# Reading antibody substitutions against a lipoyl-binding domain

The target, a lipoyl-binding domain-containing protein from Hyphomicrobiales: MMDVKVPDNLWATATLPEGVLERWLVPDGATIGAGDPVAAIRLEEALHEVIAPAPGRLAIAAAEGAVMEPGTLLARLDPERTGSA

The starting antibody Fv: VH: EVQLEESGPELVRPGTSVKISCKASGYTFTDYKMGWVKQRPGHGFEWIGDIDPEDGEITNNEKFRGKAILTADTSSSTAYMQLSSLTSEDSAVYFCARVWKPLGVMNYWGQGTSVTVSS VL: DIVLTQAAFSNPVTLGASASISCRSSKSLVDDDGYNALYWYLQKPGQSPQLLIYQAEILASGAPDRFSGSGSGTDFTLRISRVEAEDVGVYYCAQSLDETYTFGGGTKLEIK

Predicted starting complex, target first:
């Protein structure tokens, strides 16, 4: 299981301490690829995508409307391995 | 990194056919569709269609039905578009673009293939 | 058939100023989930289109954060804060509501 967390770099230029998870772009349990967008976070007036760090099946942990900080857990990835390494 | 490399420019005669390739790398080819888009000066962009390499399913713009044939070769991670019965209206730049299945987002594009149909 | 309408040219802007580009759809682009199936692309001279915005508002990872999208239904706006010389090109809106795609005619950004 790999954690999908709010990226620290979203706050690099922001003056507000918190963002809001506005959209899940895929349903709970979806199979996703590395680099696929999975969620969008509103920070100030901008809506930023969150990218999956690895392939796997998405287990959503945070609800839409949740307040976000750097490092907040959004979901977990259950990685799939064809041939297991 | 995701890359789409299209075949080189084509100079062809009217009434012939041409086949454009789009070689994909940096991702699992069958997990995404491949779309094709035409660009001509004065006509903007026109979507031609897309193909799902997983099962070969094609969605066409009705305007291009019979003009463009989409195929995919999973062993080489390459999508193809064949244009038939070429006329000067087919002179354009043709792009392939990767399509993310859940939302249909085309976020990675090939460099474009110029086709010139000379009379 | 969903038609997207854009003006062919933006109002010229000075470097560092903000610019706005509009797109109007002949039909509402709100999908079954309540989100707008609208995209913004930039095509710089001699290059392939670059995705800037999807679902009307979501900034694509490769796009500079000075770009933002707004609007819903039939009227949409791309805003560029602090225009830079590299922003020169043609901006296209596009839609994918009915598993088909159509594109606006493009708006050329001009710097005075």
């Amino acid at each position: 299981m790999m954690d999908v967390k709010v990226p620290d770099n979203l706050w690099a230029t922001a003056t507000l301490p918190e963002g809001v998870l506005e959209r899940w772009l895929v349903p709970d349990g979806a199979t996703i690829g590395a680099g696929d967008p999975v969620a969008a976070i509103r920070l100030e007036e901008a809506l930023h995508e969150v990218i999956a760090p690895a392939p796997g099946r998405l287990a959503i942990a945070a609800a839409e409307g949740a307040v976000m900080e750097p490092g907040t857990l959004l979901a977990r990835l259950d990685p799939e391995r064809t041939g297991s390494a | 990194e995701v890359q789409l490399e299209e075949s080189g420019p084509e100079l062809v005669r009217p009434g012939t056919s041409v086949k454009i390739s789009c070689k994909a790398s940096g991702y699992t080819f069958t997990d995404y569709k491949m779309g094709w888009v035409k660009q001509r000066p004065g006509h903007g962009f026109e979507w031609i269609g897309d193909i799902d390499p997983e099962d070969g399913e094609i969605t066409n713009n009705e305007k291009f039905r019979g003009k463009a044939i989409l195929t995919a070769d999973t062993s080489s991670s390459t999508a193809y578009m064949q244009l038939s019965s070429l006329t000067s209206e087919d002179s354009a730049v043709y792009f392939c673009a990767r399509v993310w299945k859940p939302l249909g987002v085309m976020n990675y594009w090939g460099q474009g293939t110029s086709v010139t149909v000379s009379s | 058939d969903i038609v997207l309408t854009q003006a062919a040219f933006s109002n010229p802007v000075t470097l560092g100023a903000s610019a706005s580009i509009s797109c109007r759809s002949s039909k509402s682009l709100v999908d079954d989930d309540g989100y707008n199936a609208l995209y913004w692309y930039l095509q710089k001279p001699g290059q392939s289109p670059q995705l800037l915005i999807y679902q009307a508002e979501i900034l694509a990872s490769g796009a500079p954060d000075r770009f933002s999208g707004s609007g819903s239904g039939t009227d949409f706006t791309l805003r560029i804060s602090r225009v830079e010389a590299e922003d020169v090109g043609v901006y296209y809106c596009a839609q994918s509501l009915d598993e088909t795609y159509t594109f606006g005619g493009g708006t050329k950004l001009e710097i005075k």

The site spans target strands (E22, R23, A40, R42, L47 to E49, I51) and loops (L25, V26, G35 to P37). Initially, the heavy chain meets V26, D36 and P37, while the light chain, mainly through CDR-L2, meets the strands and L25.

Numbering is sequential along each chain, and antibody residues are marked heavy or light. All structures and outcomes here are computed, not measured. Each variant is made from, and compared with, the best design so far.

## 1. Heavy T28Q and light Q55E

Problem: Should I expect this pair to boost binding?

Solution: Yes, a boost is predicted. In CDR-L2, light 55 turns its hydrogen bond with target R23 into a salt bridge, while light E57 loses its own bridge to R23. Heavy 28 makes no steady contact either way. The new charge pairing is the likelier cause, though it is not tested alone. Both substitutions carry forward.

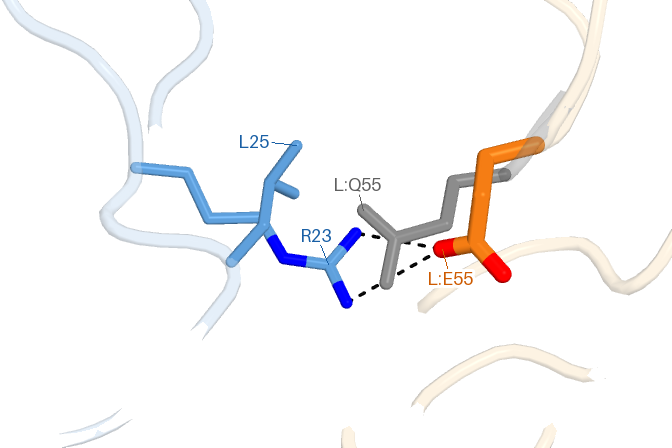
Light Q55E near target R23 and L25, with the old side chain gray, the new one orange and target residues blue. Here and below, any dashes link polar atoms that lie close in one sampled model; the discussion ignores those that don't recur across predictions.

## 2. Heavy L103P and light L59F

Problem: In which direction do these substitutions push binding?

Solution: Downward, by prediction. Heavy 103, in CDR-H3, loses its faint contact with target R23 and L25. Light F59 keeps the backbone hydrogen bond to target L47, adds one to E49 and packs against A46 and H48. The heavy chain gains target A34 and G35, but heavy W100 leaves target V26 and light I58 leaves target A40, suggesting an unfavorable shift. Neither substitution is kept.

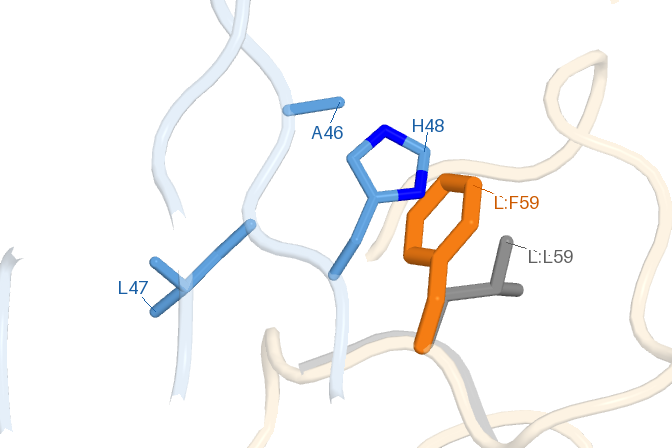
Light L59F near target A46, L47 and H48.

## 3. Heavy L103Y

Problem: True or false: this variant would bind the target better than the best design so far.

Solution: False, it is predicted to underperform. Tyrosine packs and hydrogen-bonds with target R23 and L25, which leucine only grazes. However, the surrounding gains and losses of variant 2 recur, and heavy W100 also loses its hydrogen bond to target D36. The new contacts may come at the expense of the overall fit, and leucine stays.

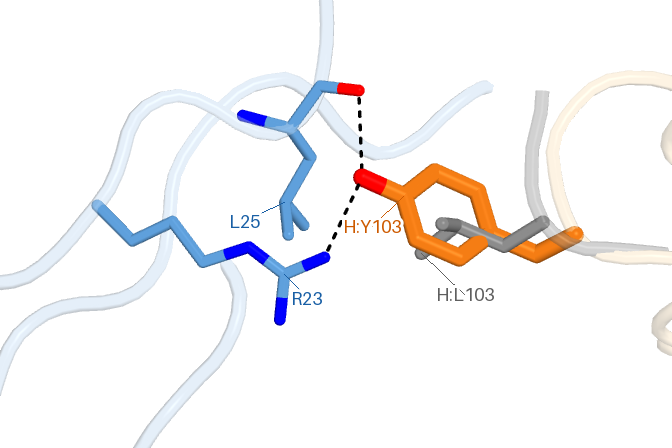
Heavy L103Y near target R23 and L25.

## 4. Heavy P102F and light E57S

Problem: Should I expect these substitutions to strengthen binding?

Solution: No, expect a large decline. Heavy F102 lies against target V26, P27 and A30, where proline only brushes L25 and V26. Light S57 gives up the salt bridge to target R42 and most contact with L47, and light I58 leaves target E49. These losses may outweigh the added packing, or CDR-H3 may need proline's rigidity. Both are discarded.

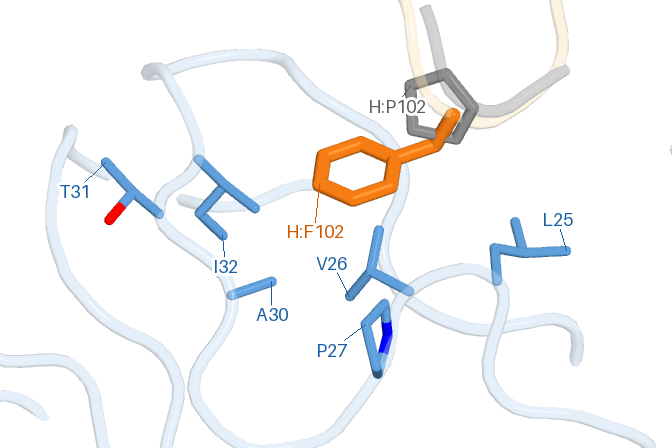
Heavy P102F near target L25, V26, P27 and A30.

## 5. Heavy R98G and light L59P

Problem: Which way does this pair move binding?

Solution: Sharply downward in the prediction, with no reliable placement on the target. Beforehand, heavy R98 forms a salt bridge with target D36, and light L59 bonds backbone to backbone with target L47. Glycine lacks the charge and proline the backbone NH, so either could be responsible. Neither is kept.

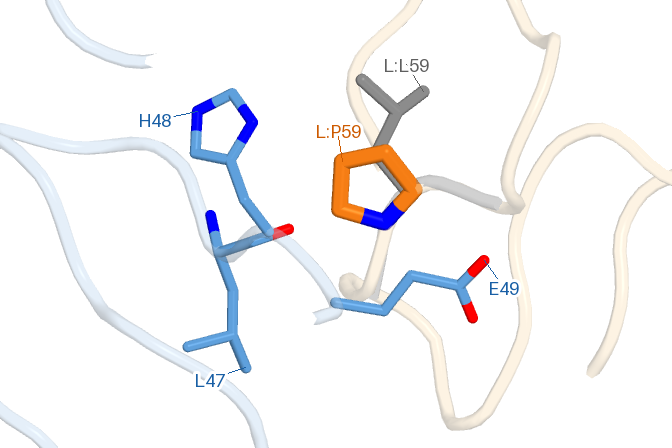
Light L59P, laid onto the earlier design's pose, near target L47, H48 and E49.

## 6. Light E55K

Problem: True or false: lysine here would outperform the best design so far.

Solution: False, its predicted binding is far weaker. The salt bridge with target R23 disappears, and lysine finds no steady partner. A positive charge facing arginine is probably repelled, so glutamate stays.

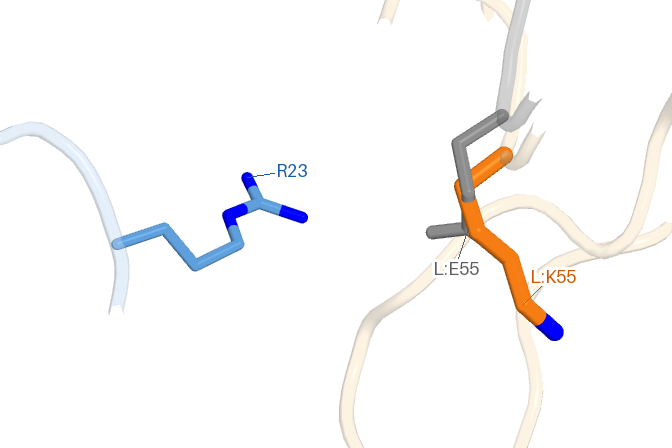
Light E55K near target R23.

## 7. Light A60S

Problem: Should I expect this substitution to boost binding?

Solution: Yes, the model predicts a boost. Alanine and serine both just brush target E49 from CDR-L2, so the contacts do not explain the gain. Serine carries forward.

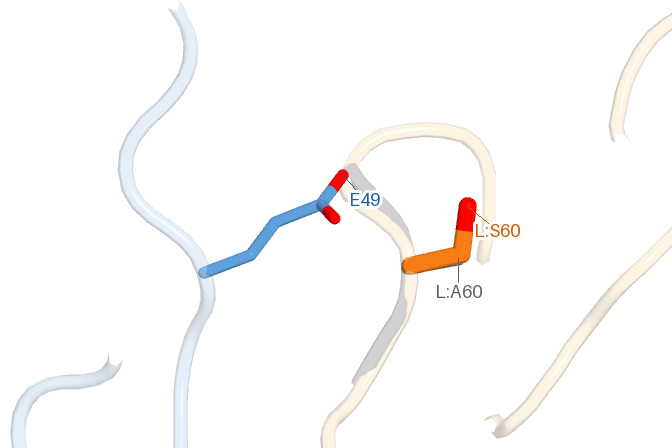
Light A60S near target E49.

## 8. Light Y35N and light E55I

Problem: In which direction does this pair push binding?

Solution: Downward, as modelled. In CDR-L1, light 35 trades aromatic packing on target R23 for a hydrogen bond, while light 55 trades its salt bridge for a glancing touch. Heavy P102 gains packing on target V26. Loosening both holds on R23 together may be the cost, and the pair is dropped.

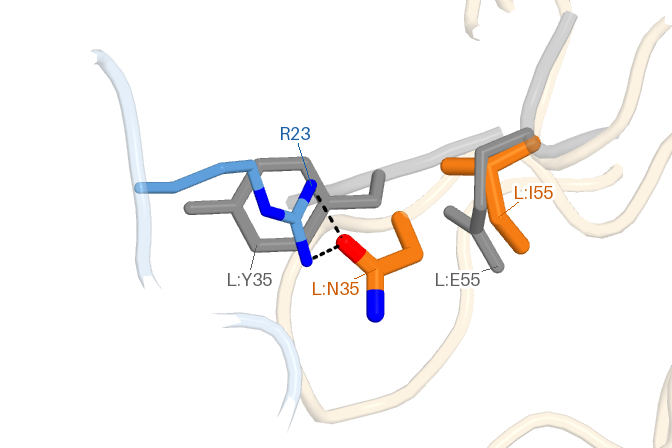
Light Y35N and E55I near target R23.

## 9. Light S61H

Problem: True or false: this variant would bind better than the best design so far.

Solution: False, the two are predicted to roughly tie. Histidine keeps the backbone hydrogen bond and packing with target E49, loses serine's side-chain bond and adds packing on target I51. The exchange appears even, and serine stays.

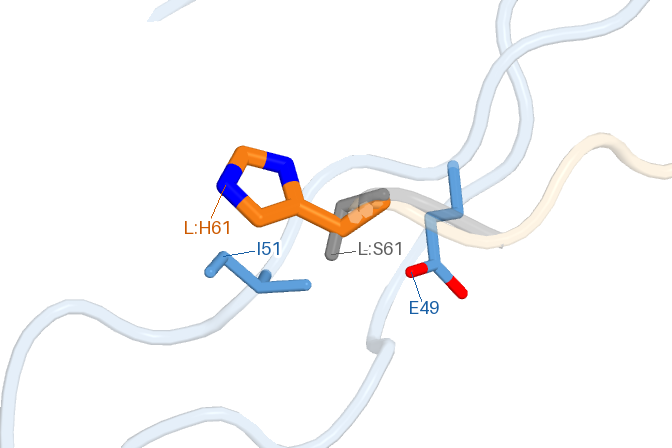
Light S61H near target E49 and I51.

## 10. Heavy Y27N and heavy N107R

Problem: Should I expect this pair to improve binding?

Solution: Yes, an improvement is predicted. Neither original residue makes steady contact, nor does heavy N27. Heavy R107 reaches from CDR-H3 to pack against target P37 and form a salt bridge with E49, while heavy R98 and W100 lose their contacts with target D36. Arginine's length and charge plausibly drive the gain, though the substitutions are not separated. Both carry forward.

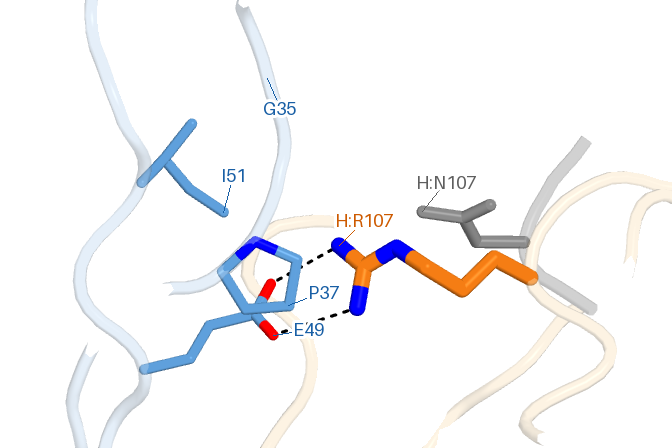
Heavy N107R near target G35, P37, E49 and I51.

## 11. Light E55M

Problem: Which way does this substitution move binding?

Solution: Nowhere much; predicted binding stays put. The bridge to target R23 goes, but light Y35 and I58 replace light Y54 against target L25, and light D65 hydrogen-bonds to target T13. These gains may compensate, and the tie suggests that lysine's trouble in variant 6 is mainly its charge. Glutamate stays.

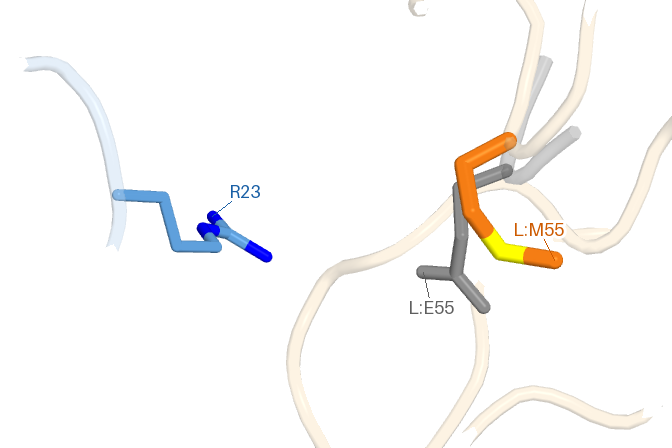
Light E55M near target R23.

## 12. Heavy Y32A and light E57Q

Problem: True or false: this variant would outperform the best design so far.

Solution: False, weaker binding is predicted. In CDR-H1, heavy 32 loses its hydrogen bond and packing with target D36. Light Q57 keeps contact with target L47 and removes the like charge beside E22, but its salt bridge with R42 becomes a hydrogen bond. Either loss could matter, and both substitutions are dropped.

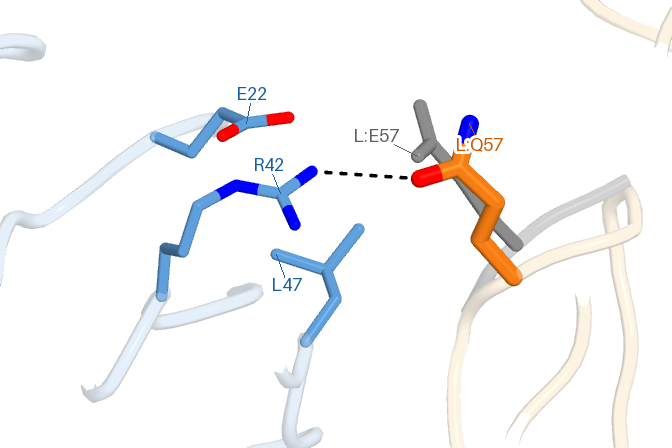
Light E57Q near target E22, R42 and L47.

## 13. Heavy Y108Q and light S60K

Problem: Should I expect these substitutions to boost binding?

Solution: No, expect little change. Heavy 108 loses a marginal contact with target G35, and light K60, like serine, only grazes target E49, forming no salt bridge. Light S61 loses a hydrogen bond to E49 while light D65 gains one to target T13, perhaps balancing out. Neither substitution is kept.

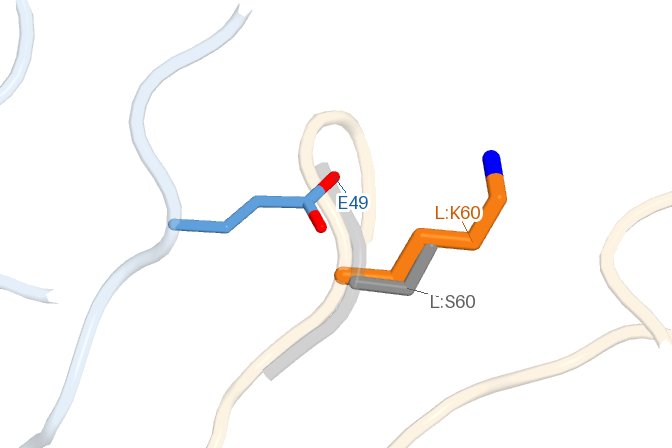
Light S60K near target E49.

## 14. Heavy W100F and light Y35Q

Problem: In which direction does this pair push binding?

Solution: Neither way; predicted binding holds about level. Heavy F100 still covers target V26 and P37 and adds D36, while light Q35 still packs against target R23. Heavy P102 and L103 settle against target V26 and L25, respectively. Preserved packing probably explains the tie, and the earlier residues stay.

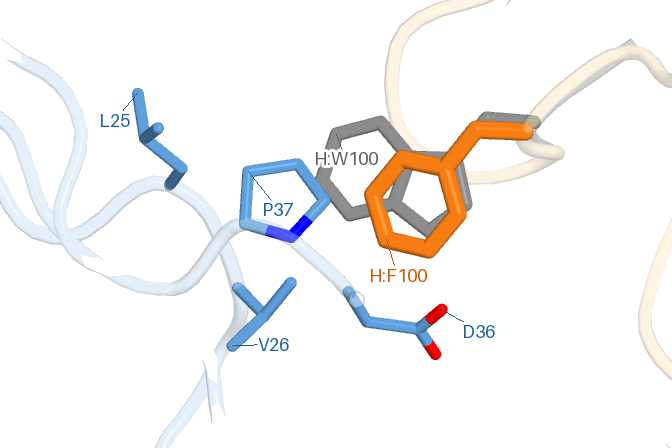
Heavy W100F near target L25, V26, D36 and P37.

## 15. Light I58H and light S60P

Problem: True or false: this variant would bind better than the best design so far.

Solution: False, it is predicted to fall far short. Isoleucine packs against target A40, L47 and E49, whereas histidine keeps only L47. Light 60 still skims target E49, but light Y54 leaves target L25 and light S61 loses a hydrogen bond to E49. A polar ring may fit poorly, or proline may distort CDR-L2. Both are discarded.

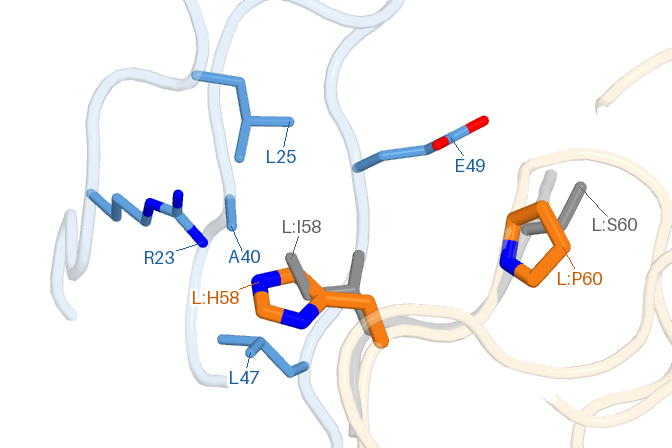
Light I58H and S60P near target R23, L25, A40, L47 and E49.

## The resulting design

The best design overall is variant 10: VH: EVQLEESGPELVRPGTSVKISCKASGNQFTDYKMGWVKQRPGHGFEWIGDIDPEDGEITNNEKFRGKAILTADTSSSTAYMQLSSLTSEDSAVYFCARVWKPLGVMRYWGQGTSVTVSS VL: DIVLTQAAFSNPVTLGASASISCRSSKSLVDDDGYNALYWYLQKPGQSPQLLIYEAEILSSGAPDRFSGSGSGTDFTLRISRVEAEDVGVYYCAQSLDETYTFGGGTKLEIK

It carries heavy Y27N, T28Q and N107R with light Q55E and A60S. Its interface is confidently modelled, and its predicted binding is far better than the starting design's.

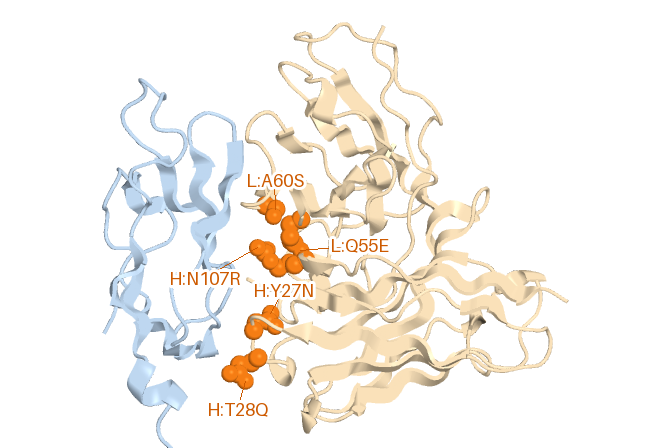
The final complex, with the target pale blue, the binder pale orange and side chains that differ from the start as orange spheres.

## What this target wants

The predictions favor complementary charges: glutamate at light 57 facing target R42, arginine at heavy 107 facing target E49, and glutamate at light 55 facing target R23, although methionine ties there.

They also favor a closely fitted CDR-L2, with hydrophobic light I58 against target A40 and L47, the light 59 backbone bonded to L47, and light Y54 and S61 engaging target E49. Serine beats alanine at light 60 for unclear reasons. Around this core, the favored design has an aromatic ring at heavy 100 over target V26 and P37, heavy Y32 on target D36, and tyrosine or glutamine at light 35 against target R23.

The predictions argue against lysine at light 55 and tyrosine at heavy 103. Proline at light 59 or 60 and phenylalanine at heavy 102 also warrant caution, though each appears only alongside another substitution.